Scientist: The target is an anti-sigma factor antagonist from Amycolatopsis bartoniae: MRVNVEKHGEGTVLAVSGDIDMVTAPEFEKQVLAVVRERPGTLVVDLGGVDFLGSAGLTALVAAHQEAGDHTELKVVAASSATARPLQLTGLDQEIPVFATRDEALGG

The starting design is an 87-residue minibinder: SRKLAEAIEQLAFAFFLAYRMGKGGEAEKSIKKILEKIIEENDLDDEEVNILRDLYDQFMDAKDDPEKLKKLQLSMDEKRKELIKND

Where do they meet?

Colleague: The binder's first helix lies across the target's L58, T59, V62, P86, L89 and T90, with salt bridges from binder E6 to target R85 and binder R20 to target E29. Its fourth helix covers the target's M22, S55 and a loop region including D19, D21 and F52. All structures and binding outcomes here are computed predictions, not measurements.

Scientist: What does R20W do to the binder?

Colleague: It is expected to reduce affinity. Arginine pairs with the target's E29, whereas tryptophan is bulky and uncharged, and the model cannot place this variant reliably. Losing the charge pair is a plausible cause.

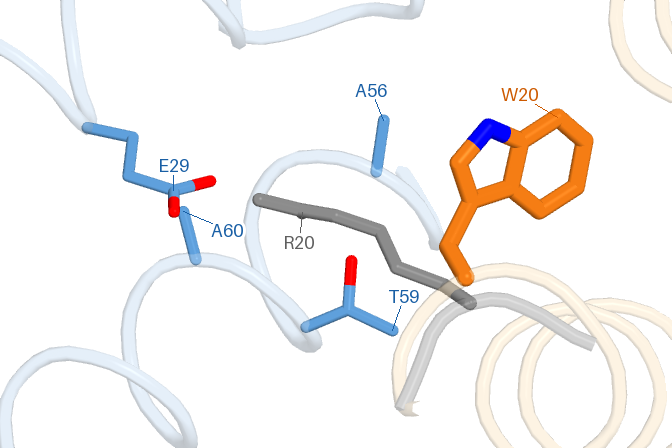
R20W overlaid on the earlier pose near target E29, A56, T59 and A60, with the old side chain gray, the new one orange and target residues blue. Here and below, any dashes link polar atoms that lie close in one sampled model; only those that persist from model to model count as bonds in the text.

Scientist: And R20Y+D77S?

Colleague: That design is less likely to bind, by the model. Tyrosine cannot form the salt bridge to target E29 either, and serine offers less surface than the aspartate resting against target F52. The pose is uncertain, and either change could be responsible.

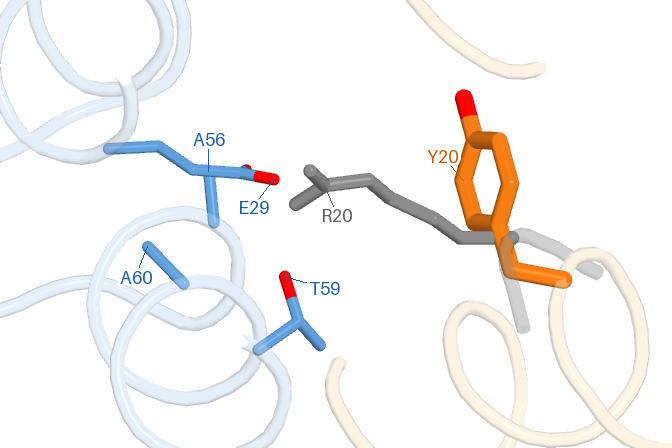
R20Y overlaid on the earlier pose, with target E29, A56 and T59.

Scientist: How does F13Y+K81V fare?

Colleague: Affinity is expected to fall. The binder's F13 nestles among target L58, T59, V62 and T90, where an added hydroxyl may be hard to accommodate. Valine removes the charge that binder K81 presents to target D19 and D21. No dependable pose emerges, and the two effects cannot be separated.

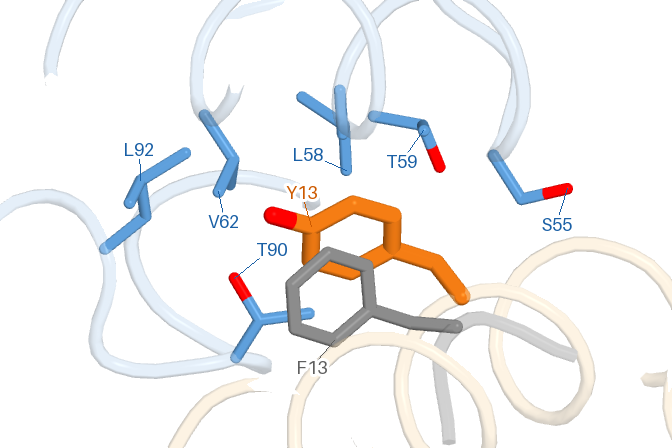
F13Y among target L58, T59, V62 and T90.

Scientist: What about K70E+Q73M?

Colleague: By the model, it is more likely to bind, and it becomes the baseline. Both positions still touch target M22, although 73 gives up its hydrogen bond to target S55. The binder's F16 now meets target M22, A56 and T59, while its Q10 loses a backbone hydrogen bond to L89 and its F13 leaves T59. A more hydrophobic surround for M22 may help, but this round cannot divide the credit.

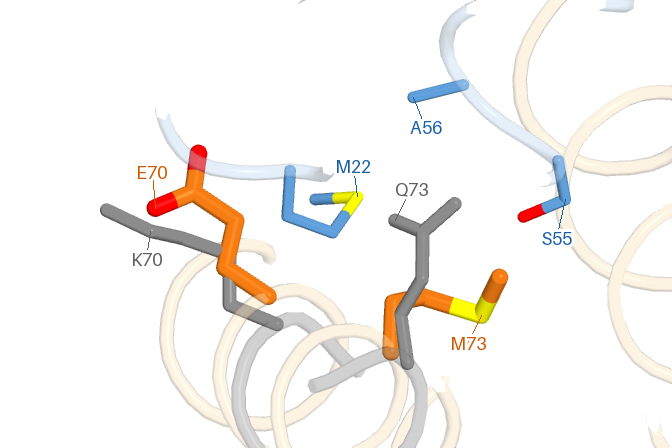
Q73M and K70E beside target M22, S55 and A56.

Scientist: What happens with E6R?

Colleague: It is expected to reduce affinity sharply. The glutamate pairs with target R85 and leans against L89. Arginine would set one positive charge against another, which probably explains why the model finds no convincing arrangement.

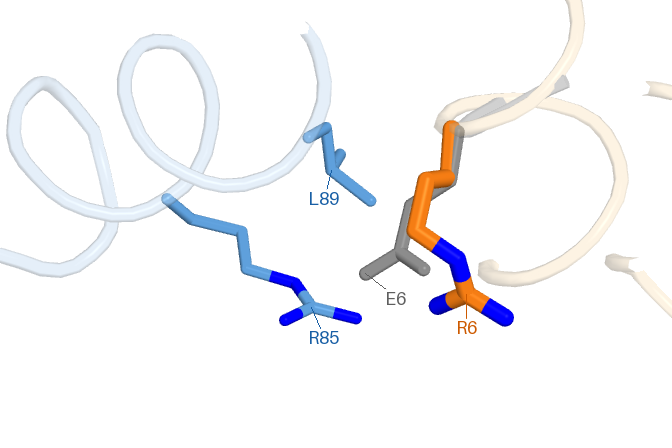
E6R overlaid on the earlier pose, with target R85 and L89.

Scientist: And E9N?

Colleague: Expected affinity is about the same, so the baseline stays. Asparagine touches target P86 just as glutamate does, and binder R80 regains a hydrogen bond to the backbone of target L53. The negative charge at 9 seems dispensable.

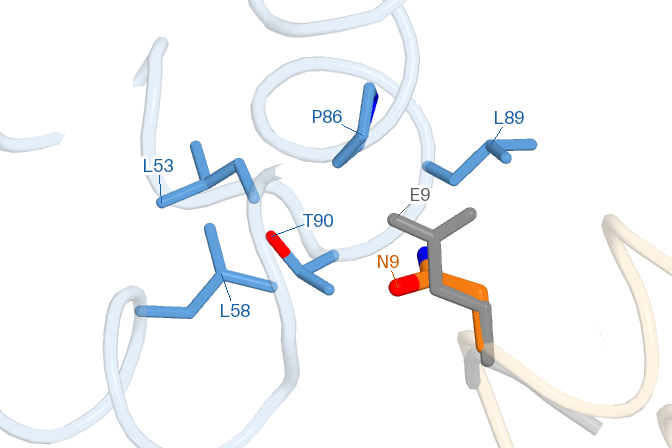
E9N near target L58, P86 and L89.

Scientist: What of E9Q+A12M?

Colleague: That pair is far less likely to bind, by the model, and yields no trustworthy pose. In the baseline, binder E9 meets target P86 and binder A12 only grazes target S55. Since position 9 tolerates another amide, crowding by methionine is a reasonable suspicion, though neither change is tested alone.

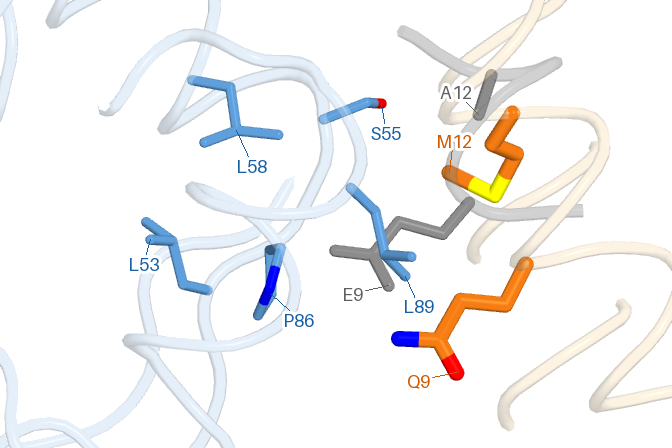
E9Q and A12M near target S55, L58 and P86.

Scientist: How about M21K+M73Q?

Colleague: It is expected to reduce affinity. The binder's M21 lies against target V62, A63 and Q66, but lysine finds no lasting partner, and glutamine at 73 touches target S55 instead of M22. The binder shifts: its E9 replaces E6 as the partner of target R85, and its F13 moves off V62 toward S55 and P86. Both lost methionine contacts may contribute.

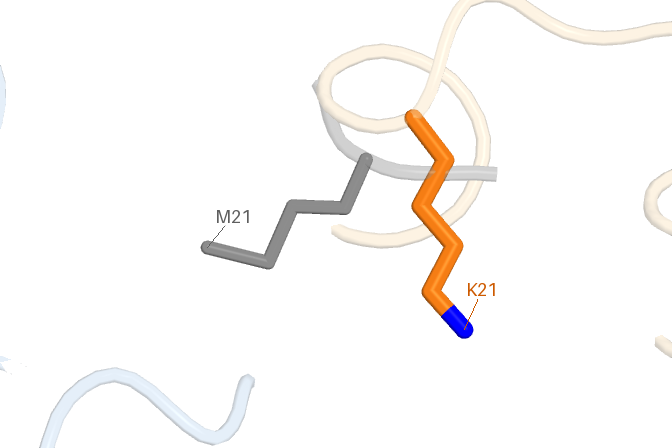
M21K, with the old binder overlaid on the new pose and no target residue near enough to draw.

Scientist: What does E6D give?

Colleague: A design more likely to bind, by the model, and a new baseline. Aspartate keeps the salt bridge to target R85 and the contact with L89, and binder R80 hydrogen-bonds to the target's L53 backbone. The shorter acid may hold its charge with less flexibility, but the contacts alone do not explain the gain.

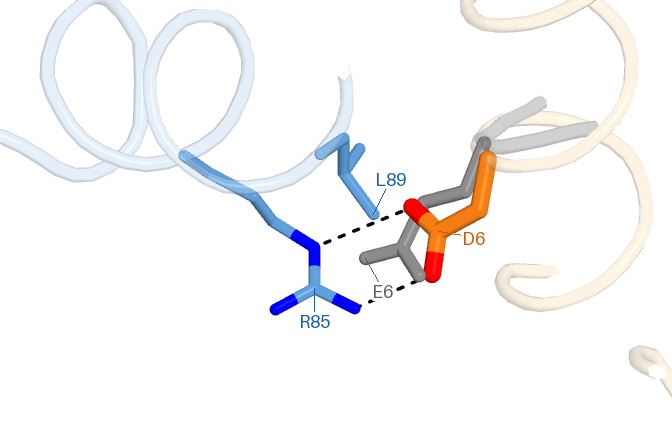
E6D beside target R85 and L89.

Scientist: And L74K?

Colleague: Expected affinity hardly moves, and leucine stays. Both side chains touch target M22, so lysine's long hydrocarbon stem can presumably stand in for leucine here.

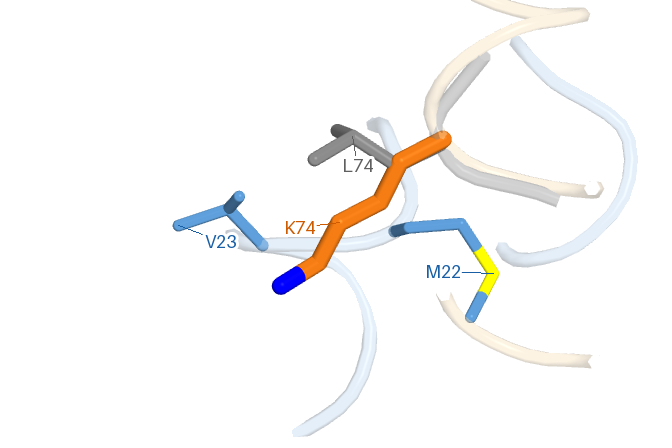
L74K beside target M22 and V23.

Scientist: What about F13N?

Colleague: A large drop in affinity is expected. The phenyl ring fills the space among target L58, V62 and T90, and with asparagine the model cannot dock the binder with any certainty. A small polar side chain probably leaves this largely hydrophobic patch uncovered.

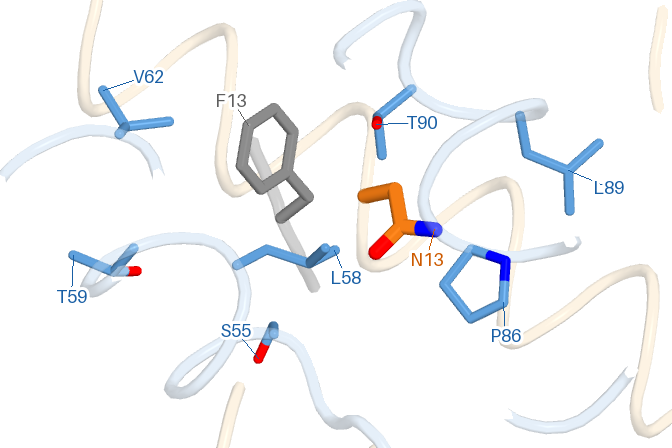
F13N among target L58, T59, V62 and T90.

Scientist: How does K81Y do?

Colleague: By the model, it is much less likely to bind. Lysine bridges to target D19 and D21 while lying alongside F52. Tyrosine could in principle stack with that ring, but it cannot balance the acids, and no reliable pose remains. The positive charge appears to matter.

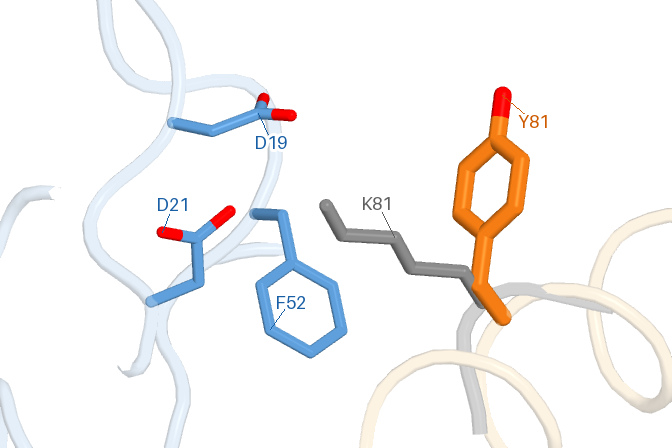
K81Y overlaid on the earlier pose, with target D19, D21 and F52.

Scientist: And M73Q by itself?

Colleague: It is expected to reduce affinity. Glutamine still touches target M22 and restores the hydrogen bond to S55. Elsewhere, binder L17 reaches target V62, and binder R80 loses its bond to the target's L53 backbone. This isolates a preference for methionine, perhaps because hydrophobic contact with M22 is worth more than a hydrogen bond that water can also supply.

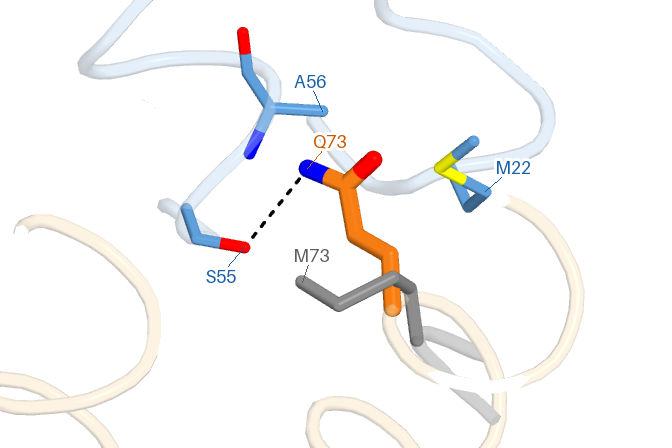
M73Q beside target M22, S55 and A56.

Scientist: What comes of D6L?

Colleague: The design is far less likely to bind, by the model. Leucine touches both target R85 and L89, but the salt bridge is gone. Together with the glutamate and arginine results, that suggests position 6 needs a negative charge.

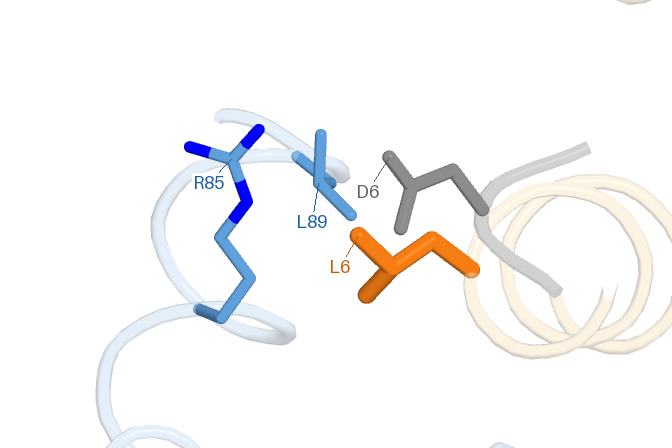
D6L beside target R85 and L89.

Scientist: And E9L?

Colleague: It is expected to enhance affinity greatly, and it is carried forward. Glutamate meets only target P86, whereas leucine also reaches L58 and L89, and binder Q10 recovers its hydrogen bond to the L89 backbone. Leucine probably buries a hydrophobic patch that neither glutamate nor asparagine covers well.

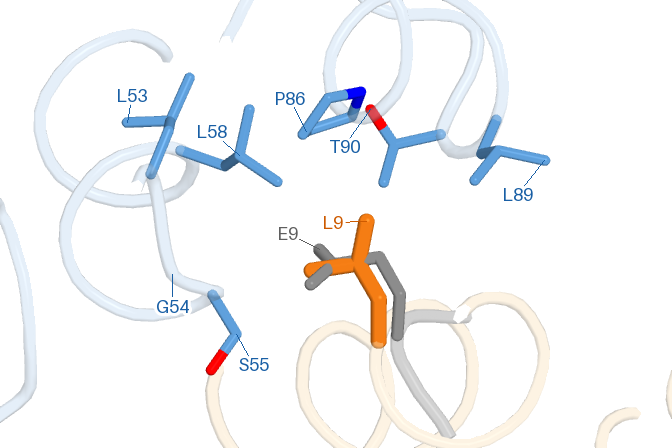
E9L among target L58, P86 and L89.

Scientist: What does D6F+R20D do?

Colleague: It is expected to reduce affinity severely. Phenylalanine touches target R85 and L89 without pairing charges. Aspartate at 20 loses arginine's salt bridge to target E29 and its contact with T59, with no stable replacement. The binder's L9 also slips off target L58, and its Q10 no longer rests against L89. Either lost salt bridge could be costly.

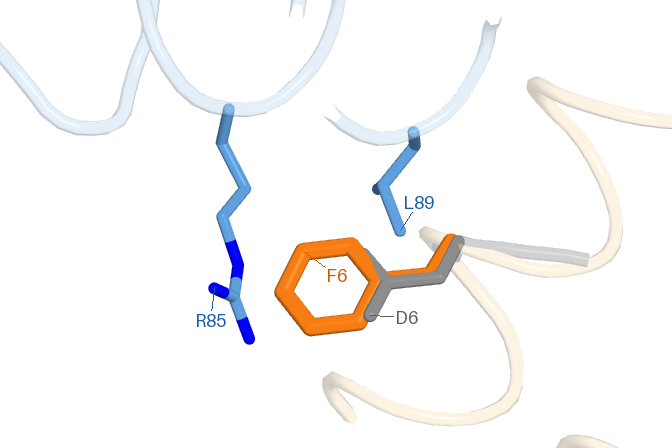
D6F beside target R85 and L89.

Scientist: How about L17N+R80I?

Colleague: It is about as likely to bind as the baseline, by the model, so it is not kept. Asparagine hydrogen-bonds to target T59, which leucine merely brushes. Isoleucine keeps the contact with target F52 but lacks arginine's bond to the L53 backbone. Binder D6 sits closer against target R85, while binder L9 loses L58 and L89, and binder Q10 loses its backbone hydrogen bond. Gains and losses may cancel.

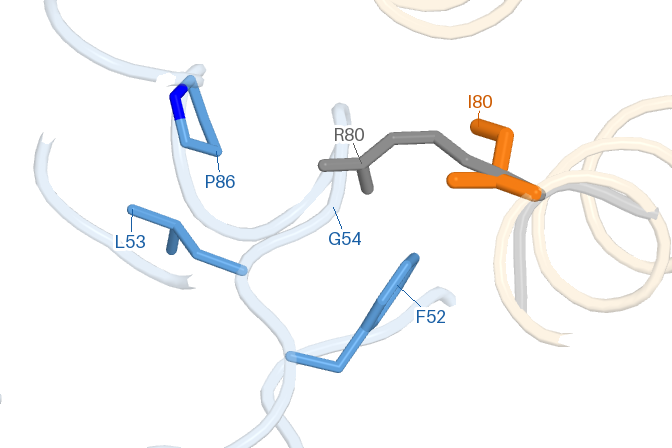
R80I near target F52, L53 and G54.

Scientist: And Q10I+F16Y?

Colleague: This pair is expected to enhance affinity and becomes the baseline. Isoleucine stays against target L89, giving up glutamine's backbone hydrogen bond, and tyrosine keeps phenylalanine's contacts with target M22, A56 and T59. A hydrophobic neighbor may suit L89, but the contacts do not show why the design improves, or which change is responsible.

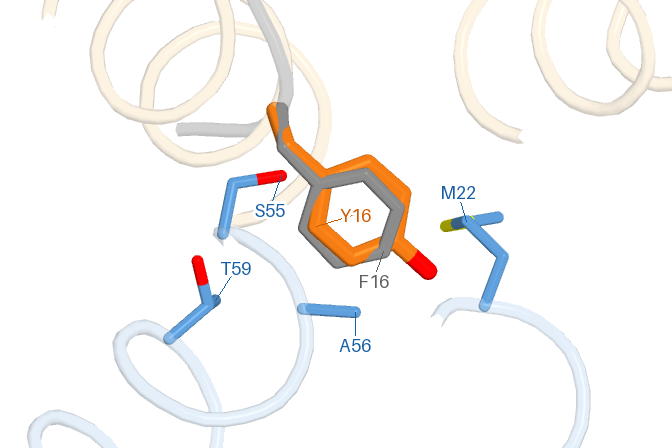
F16Y beside target M22, A56 and T59.

Scientist: Which design is best overall?

Colleague: The one carrying E6D+E9L+Q10I+F16Y+K70E+Q73M. By the model, it is far more likely to bind than the starting design, and its interface is predicted with confidence. Its sequence is: SRKLADAILILAFAFYLAYRMGKGGEAEKSIKKILEKIIEENDLDDEEVNILRDLYDQFMDAKDDPEKLEKLMLSMDEKRKELIKND

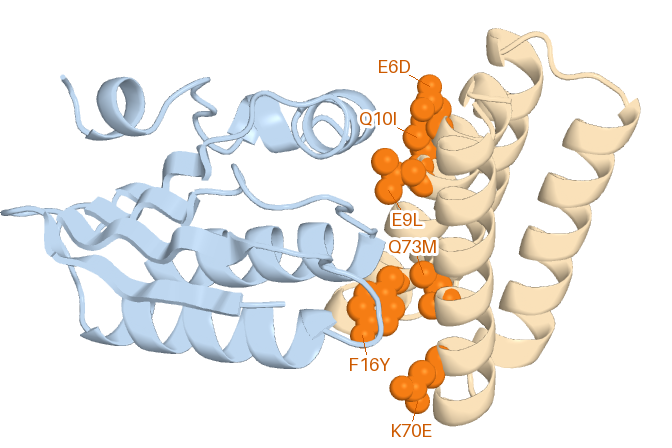
The whole final complex, with the target pale blue, the binder pale orange and side chains that differ from the start as orange spheres.

Scientist: So what does this target want from a binder?

Colleague: The predictions favor a hydrophobic center flanked by complementary charges. In the center, they favor leucine at binder position 9 against target L58, P86 and L89, phenylalanine at 13 against L58, V62 and T90, and methionine at 73 against M22. The best design also has I10 beside target L89, an aromatic ring at 16 over M22, A56 and T59, M21 against V62 and A63, and E70 near M22, though none is tested alone. Position 74 accepts leucine or lysine.

Around that center, they favor an acid at 6, preferably aspartate, for target R85, arginine at 20 for target E29, and lysine at 81 for target D19 and D21. They argue against replacing those charges with hydrophobic or opposite ones, putting a small polar residue at 13 or glutamine at 73, and possibly enlarging the binder's A12.